The target was a DUF3768 domain-containing protein.

Target sequence: MAPTPGERQRCIQHLNDRLRTHLTGGRVVMTVGVQALGDDQRDVLICAVQGFSDFTSANDPYGEHDFGRVVVNGQGYFFKIDAYGLDYRYQSPDPADEAVTARVMTIMREDEY

Starting minibinder: GETPKDEARRIFKHLRILKALIVFGSKKAIKKWKAVAEEFKDVLAEIGLSYDDLLKEVEKYEQ

In silico complex, binder last:
Amino acid sequence: MAPTPGERQRCIQHLNDRLRTHLTGGRVVMTVGVQALGDDQRDVLICAVQGFSDFTSANDPYGEHDFGRVVVNGQGYFFKIDAYGLDYRYQSPDPADEAVTARVMTIMREDEY
Amino acid sequence: GETPKDEARRIFKHLRILKALIVFGSKKAIKKWKAVAEEFKDVLAEIGLSYDDLLKEVEKYEQ
């Protein structure tokens, strides 16, 4: 019997929130558009990602907290969290289990998408 | 490898990201969203997403 949607959702959400808010439990990758920012502006962007809380049923239909959009100085940015298997090729066999999951948060300008 | 349902979830995540661009006014993202939804409509059906219902999601942003 599979875990309830709520139990699995809460675990995945927690692991994604931890990576986003604390920058731990996974890799953080920044695309060229983010790396090109000055240090102060990149720090503002990272803080905005860490503080993001506007998860709605429209933008977060599975409740996993794995994607969001922030605006810094009029420029839109995305964060997205992908839960890979340990080989970084395919989706994790169990995104709720850290032992078999390699999480990657990517921060990017929205126009790089 | 990737199962059909895993592929469908991956494609739907792509659509969710494009939808965020559409909500904030990108007309280019509407075209891109529709192309992806049409190309992968049989795949998206694996997770219960009908192409007609998906198109209704973006119709209001075309007006």
């Amino acid at each position: 019997m599979a875990p309830t949607p709520g139990e699995r959702q809460r675990c995945i959400q927690h692991l994604n929130d931890r990576l986003r808010t604390h920058l731990t439990g996974g890799r953080v990758v920044m695309t060229v558009g983010v790396q090109a920012l000055g240090d102060d502006q990149r720090d503002v962007l990272i803080c905005a990602v860490q503080g993001f809380s506007d998860f709605t049923s429209a933008n977060d239909p599975y409740g996993e907290h794995d994607f969001g959009r922030v605006v810094v100085n009029g420029q839109g940015y995305f964060f997205k969290i992908d839960a890979y298997g340990l080989d970084y090729r395919y989706q994790s066999p169990d995104p709720a289990d850290e032992a078999v999951t390699a999480r990657v948060m990517t921060i990017m300008r929205e126009d790089e998408y | 490898g990737e199962t059909p349902k895993d592929e469908a979830r991956r494609i739907f995540k792509h659509l969710r990201i494009l939808k965020a661009l559409i909500v904030f006014g990108s007309k280019k993202a509407i075209k891109k969203w529709k192309a992806v939804a049409e190309e992968f409509k049989d795949v998206l059906a694996e997770i219960g997403l009908s192409y007609d219902d998906l198109l209704k999601e973006v119709e209001k942003y075309e007006q």

Nothing was measured experimentally; all structures and outcomes described here are computational predictions.

## Variant 1: L21->K

L21, in the binder's first helix, packed against target F78 and E110. Replacing it with lysine was predicted to strengthen binding greatly, and this variant became the running best. K21 still lay against F78 and added hydrogen bonds to the target backbone at E110 and Y113. Lysine probably suited the site because its hydrocarbon stem could cover the aromatic ring while its amino group reached backbone carbonyls. Elsewhere, binder D6 and F12 gained contact with target Q91 and P61, respectively, and binder L18 loosened from target Y113.

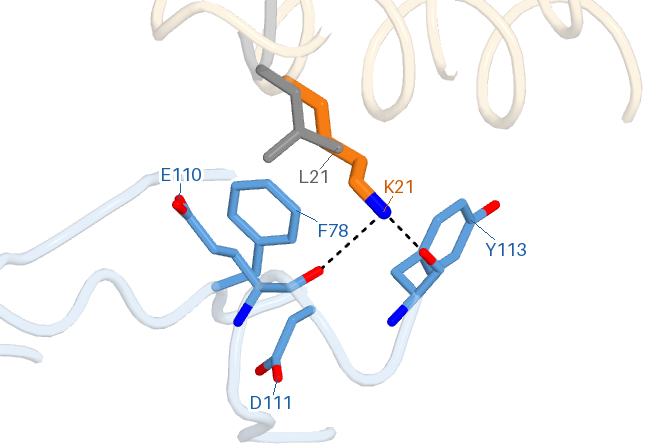
L21->K beside target F78, E110, D111 and Y113, with the old side chain in gray, the new one in orange and target residues in blue. These views use one predicted model apiece and draw its polar contacts as dashes; the text follows the consensus of the predictions, so the two can differ.

## Variant 2: K21->F

Phenylalanine replaced binder K21, which touched target F78 and bonded to the backbone of E110 and Y113. The variant was predicted to bind far worse than the running best and could not be placed reliably on the target. Like leucine, phenylalanine has no side-chain hydrogen bond donor, and its rigid ring may also have fitted poorly.

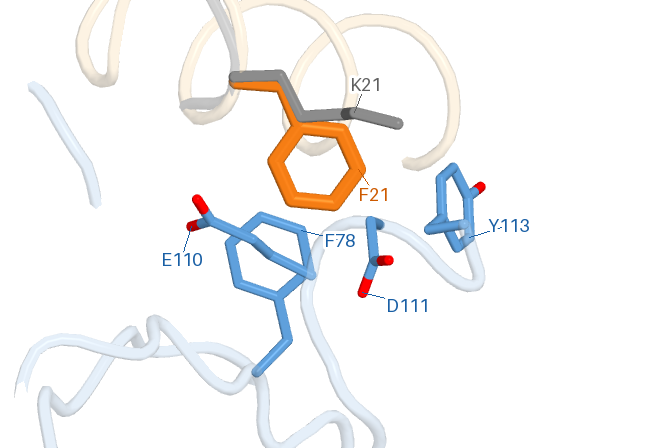
K21->F, laid onto the earlier design's pose, near target F78, E110, D111 and Y113.

## Variant 3: L18->S

Binder L18, which only grazed target Y113 in the running best, was changed to serine. The result was expected to be a much weaker binder, with no dependable bound arrangement. So marginal a contact does not explain the loss, although a small polar residue may have supported the helix less well.

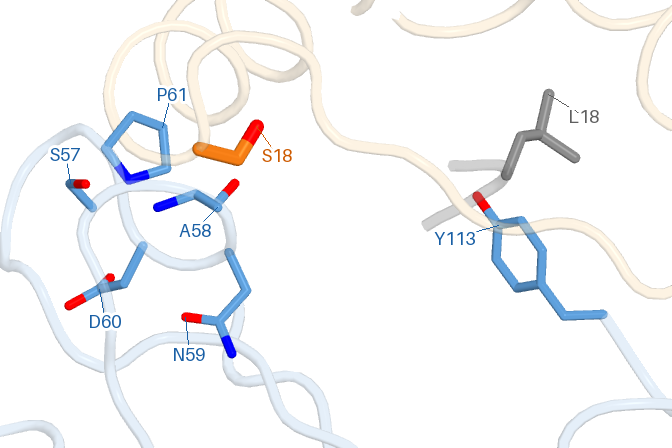
L18->S, laid onto the earlier design's pose, with target S57 to P61 and Y113.

## Variant 4: K13->V

Binder K13 formed salt bridges with target D66 and D82 and a hydrogen bond to the backbone of I81. Valine in its place was predicted to weaken binding severely, and no convincing complex emerged. A short, uncharged side chain can make none of those interactions, which likely left this acidic site without an important partner.

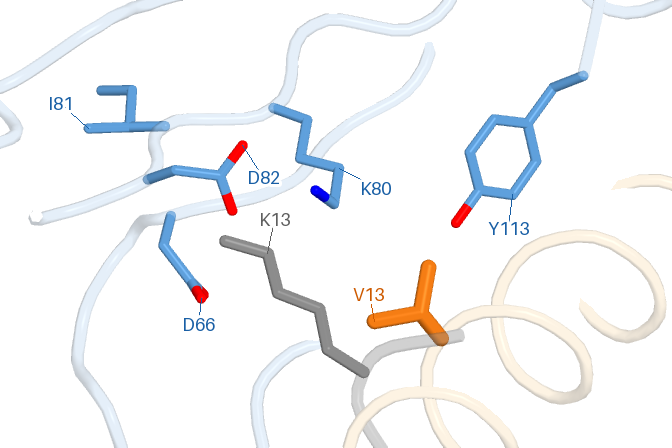
K13->V with target D66, K80, I81 and D82.

## Variant 5: D6->Q + F12->Y

Binder D6, resting on target Q91, became glutamine, and binder F12, against target P61 and Y62, became tyrosine. This variant was predicted to bind better, and both mutations were carried forward. Q6 kept the packing and added a hydrogen bond from its backbone to Q91, while Y12 retained the old ring's partners. Binder R9 now lay against target Y62 and formed a salt bridge with E64, and binder L18 regained target Y113. The helix may have settled more snugly, but neither mutation could be credited separately.

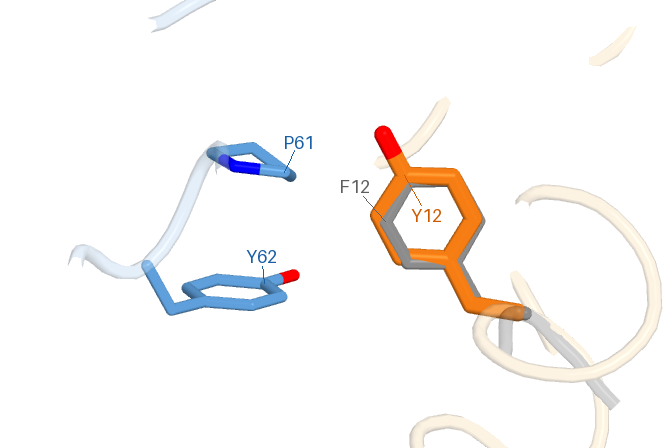
F12->Y beside target P61 and Y62.

## Variant 6: H14->R

Arginine replaced binder H14, which both packed against and hydrogen-bonded to target Y113. Predicted binding was essentially unchanged, and the running best kept histidine. R14 made only glancing contact with Y113, suggesting that the histidine's interactions contributed little or that arginine offset their loss in some other way.

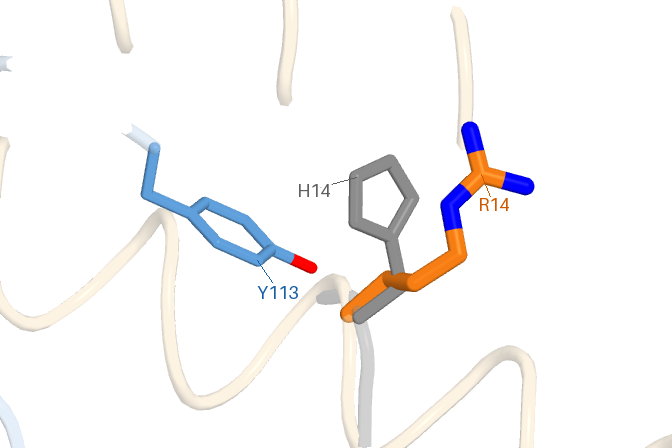
H14->R beside target Y113.

## Variant 7: I17->V

Binder I17 sat among the aromatic rings of target F67, F78 and Y113. Shortening it to valine was expected to give a far weaker binder, and the position on the target became uncertain. Valine is also hydrophobic and branched but has one carbon fewer, so this patch probably needed to be filled closely.

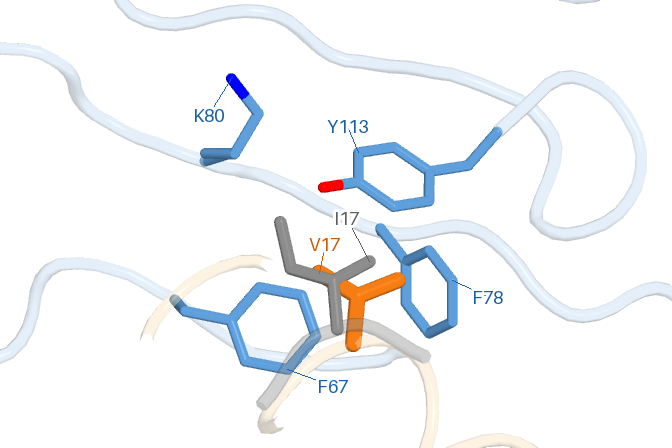
I17->V among target F67, F78, K80 and Y113.

## Variant 8: Y12->L + L18->W

Leucine replaced binder Y12, which contacted target P61 and Y62, and tryptophan replaced binder L18, which contacted target Y113. Together they were predicted to weaken binding and were not retained. L12 touched Y62 but lost P61, whereas W18 stayed on Y113. Binder H14 no longer packed against Y113, and binder R16 gained a salt bridge to target D60. Either the missing ring over the proline or crowding by tryptophan could have been responsible.

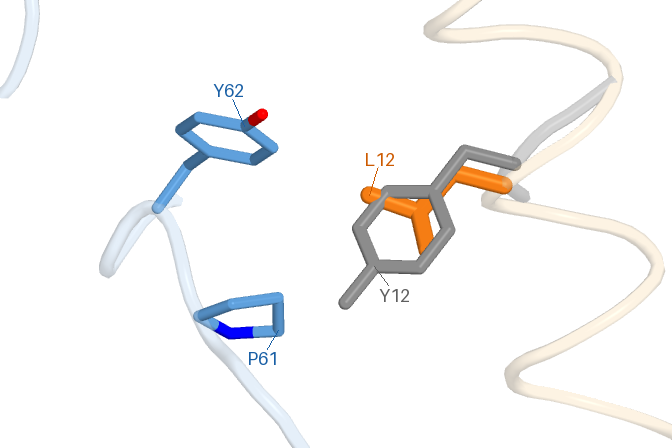
Y12->L beside target P61 and Y62.

## Variant 9: R9->Y + K13->N

Binder R9, which engaged target Y62 and E64, became tyrosine, and binder K13, which engaged target D66, D82 and I81, became asparagine. The design was predicted to bind much worse and lacked a trustworthy binding mode. Removing positive charges opposite acidic residues was the likely cause. Given variant 4, losing K13 might have sufficed, leaving the contribution of R9 unresolved.

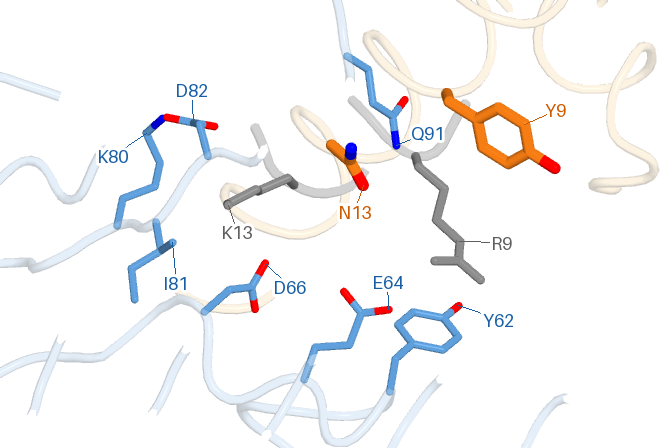
R9->Y + K13->N with target Y62, E64, D66, I81 and D82.

## Variant 10: E2->R + I17->L

Binder E2, a loop residue that brushed target Y90 and Q91, was changed to arginine, and binder I17, on target F67, F78 and Y113, to leucine. A far weaker binder was expected, and its contacts could not be assigned reliably. Leucine matches isoleucine in size but branches differently, so shape may have mattered at position 17. An effect of the charge reversal could not be excluded.

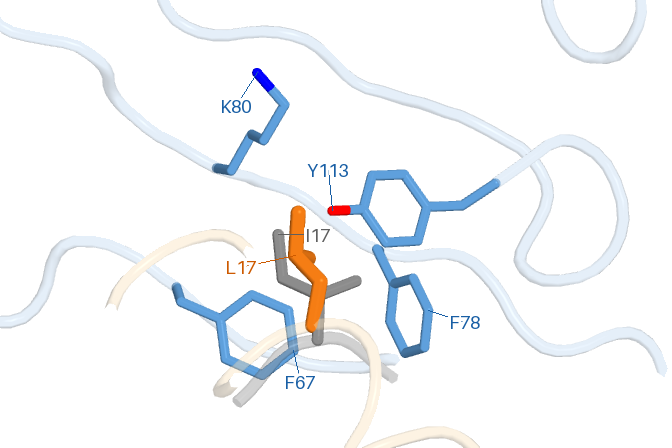
I17->L among target F67, F78, K80 and Y113.

## Variant 11: A20->I + S50->T

Isoleucine replaced binder A20, which lay against target F67 and F78, and threonine replaced binder S50, a loop residue without lasting target contact. The pair was predicted to weaken binding sharply, leaving no well-defined complex. Most plausibly, isoleucine was too bulky where the helix approached the target's rings, although the mutations were not tested apart.

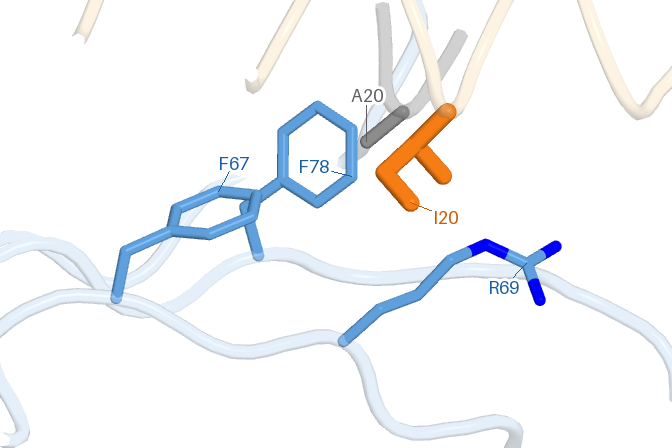
A20->I beside target F67, R69 and F78.

## Variant 12: I17->Y + A20->F

Binder I17 and A20 shared target F67 and F78, with I17 also reaching Y113. With tyrosine and phenylalanine in their respective places, the variant was predicted to bind far worse and had no reliable placement. Although aromatic rings often pack well together, large side chains on neighboring helical turns probably overfilled this space.

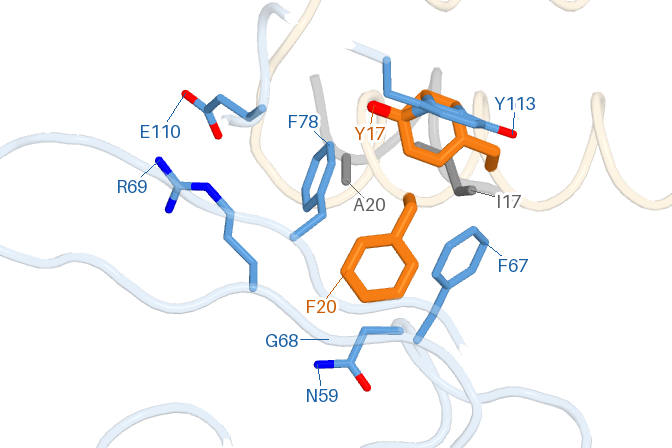
I17->Y + A20->F with target F67, R69, F78 and Y113.

## Variant 13: E2->A + K21->E

Binder E2, at the fringe of target Y90 and Q91, became alanine, and binder K21, which contacted target F78, E110 and Y113, became glutamate. This was expected to be a much weaker binder, and its bound geometry was unresolved. Position 21 was the likelier cause, since a carboxylate cannot donate hydrogen bonds to backbone carbonyls and may be repelled near target E110 and D111.

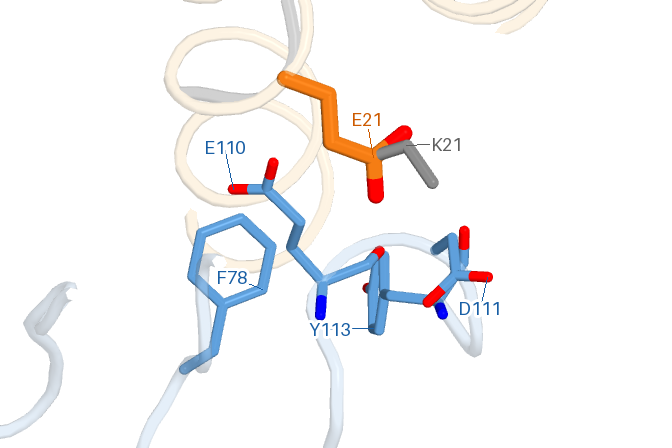
K21->E, laid onto the earlier design's pose, near target F78, E110, D111 and Y113.

## Variant 14: E7->K + F24->H

Lysine replaced binder E7, which scarcely reached target Q91, and histidine replaced binder F24, which rested on target R69. The combination was predicted to strengthen binding and became the running best. H24 preserved the packing and added a hydrogen bond to R69, whereas K7 had no persistent target contact. A ring able to accept a hydrogen bond from arginine offered a plausible explanation, though K7 might have helped through overall charge.

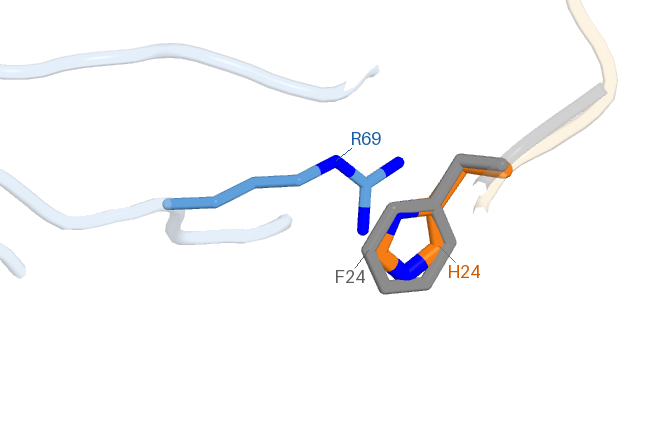
F24->H beside target R69.

## Variant 15: R16->Y + I17->V

Binder R16 hydrogen-bonded to the backbone of target N59, lay against P61 and formed a salt bridge with D66. It was changed to tyrosine, while binder I17, on the target's aromatic patch, became valine. The variant was predicted to bind far worse, with no credible docked structure. I17->V alone had been similarly damaging, so any added cost of losing the arginine could not be separated.

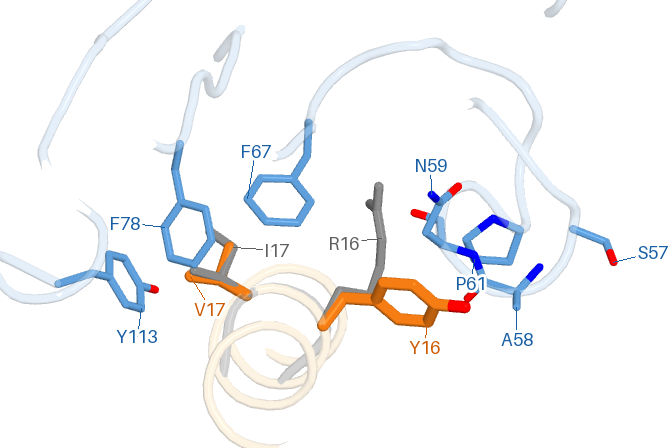
R16->Y + I17->V, laid onto the earlier design's pose, with target N59, P61, F67, F78 and Y113.

## Variant 16: I17->E + L18->M

Glutamate replaced binder I17, which touched target F67, F78 and Y113, and methionine replaced binder L18, which also touched Y113. These mutations were predicted to weaken binding greatly, and no interface could be described with confidence. Burying a charge among aromatic rings was probably more costly than the milder hydrophobic exchange at position 18.

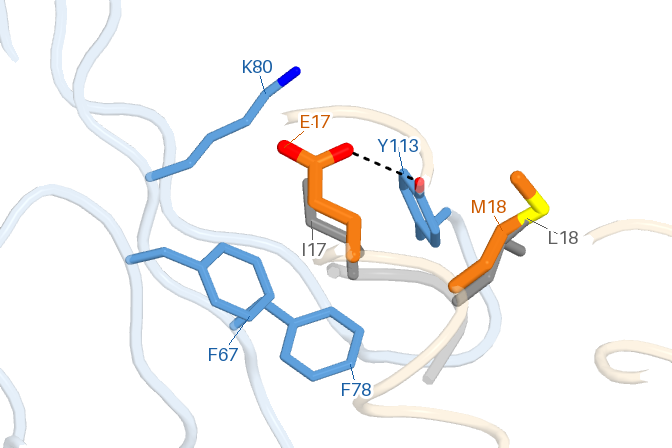
I17->E + L18->M with target F67, F78, K80 and Y113.

## Variant 17: K5->E + K19->Y

Binder K5 and K19, both in the first helix and neither in sustained contact with the target, became glutamate and tyrosine. The variant was predicted to bind about as well as the running best and was not adopted. The new residues also stayed clear of the target, which likely explained the tolerance.

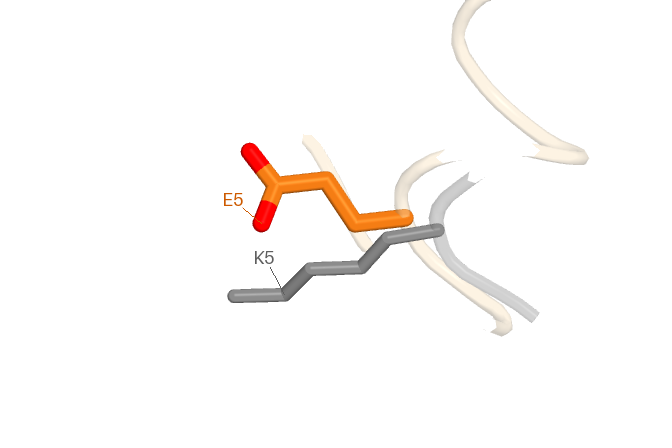
K5->E, with no target residue close enough to be drawn.

## Variant 18: E38->K

E38, in the binder's second helix, had no consistent contact with the target. Lysine there was expected to produce a far weaker binder, so glutamate was kept. K38 likewise stayed off the target, and binder Q6 gained a hydrogen bond to the backbone of target Q91. These contacts did not account for the loss.

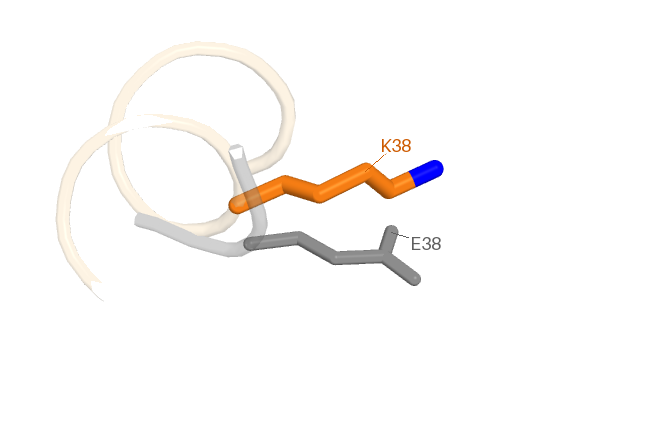
E38->K, with no target residue near enough to show.

## Overall best design

Variant 14 was the best overall. It carried D6->Q + E7->K + F12->Y + L21->K + F24->H and was predicted to bind far better than the starting design.

Final sequence: GETPKQKARRIYKHLRILKAKIVHGSKKAIKKWKAVAEEFKDVLAEIGLSYDDLLKEVEKYEQ

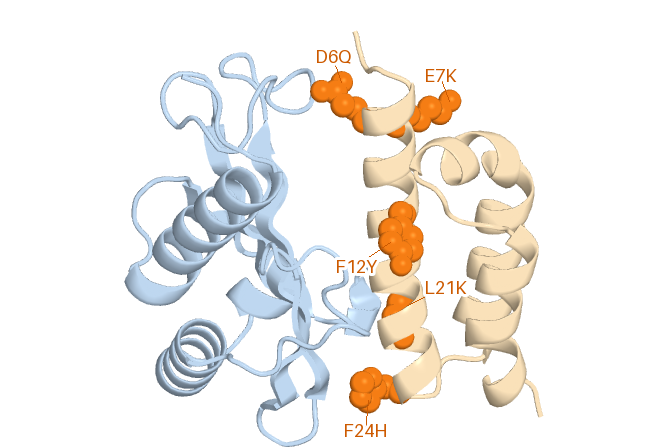
The final complex, with the target in pale blue, the binder in pale orange and side chains that differ from the start as orange spheres.

The predictions favored a helix with a closely fitted hydrophobic center flanked by basic side chains. At the center, they preferred isoleucine at binder position 17, against target F67, F78 and Y113, and probably a residue as small as alanine at 20. On the flanks, they favored lysine at 13 for target D66 and D82, and lysine at 21 to cross target F78 and bond to the backbone of E110 and Y113. Binder R9 and R16 supplied further salt bridges, though neither was tested alone. Polar rings at 12 and 24, facing target P61 and Y62 and target R69, respectively, appeared in favorable paired mutations, as did glutamine at 6.

The predictions argued against losing the lysine at 13 or 21, altering the size or shape of I17, enlarging A20, or putting serine in place of L18. Binder positions 5, 14 and 19 tolerated the mutations tried, but E38->K showed that a change outside the interface could still carry a large predicted cost.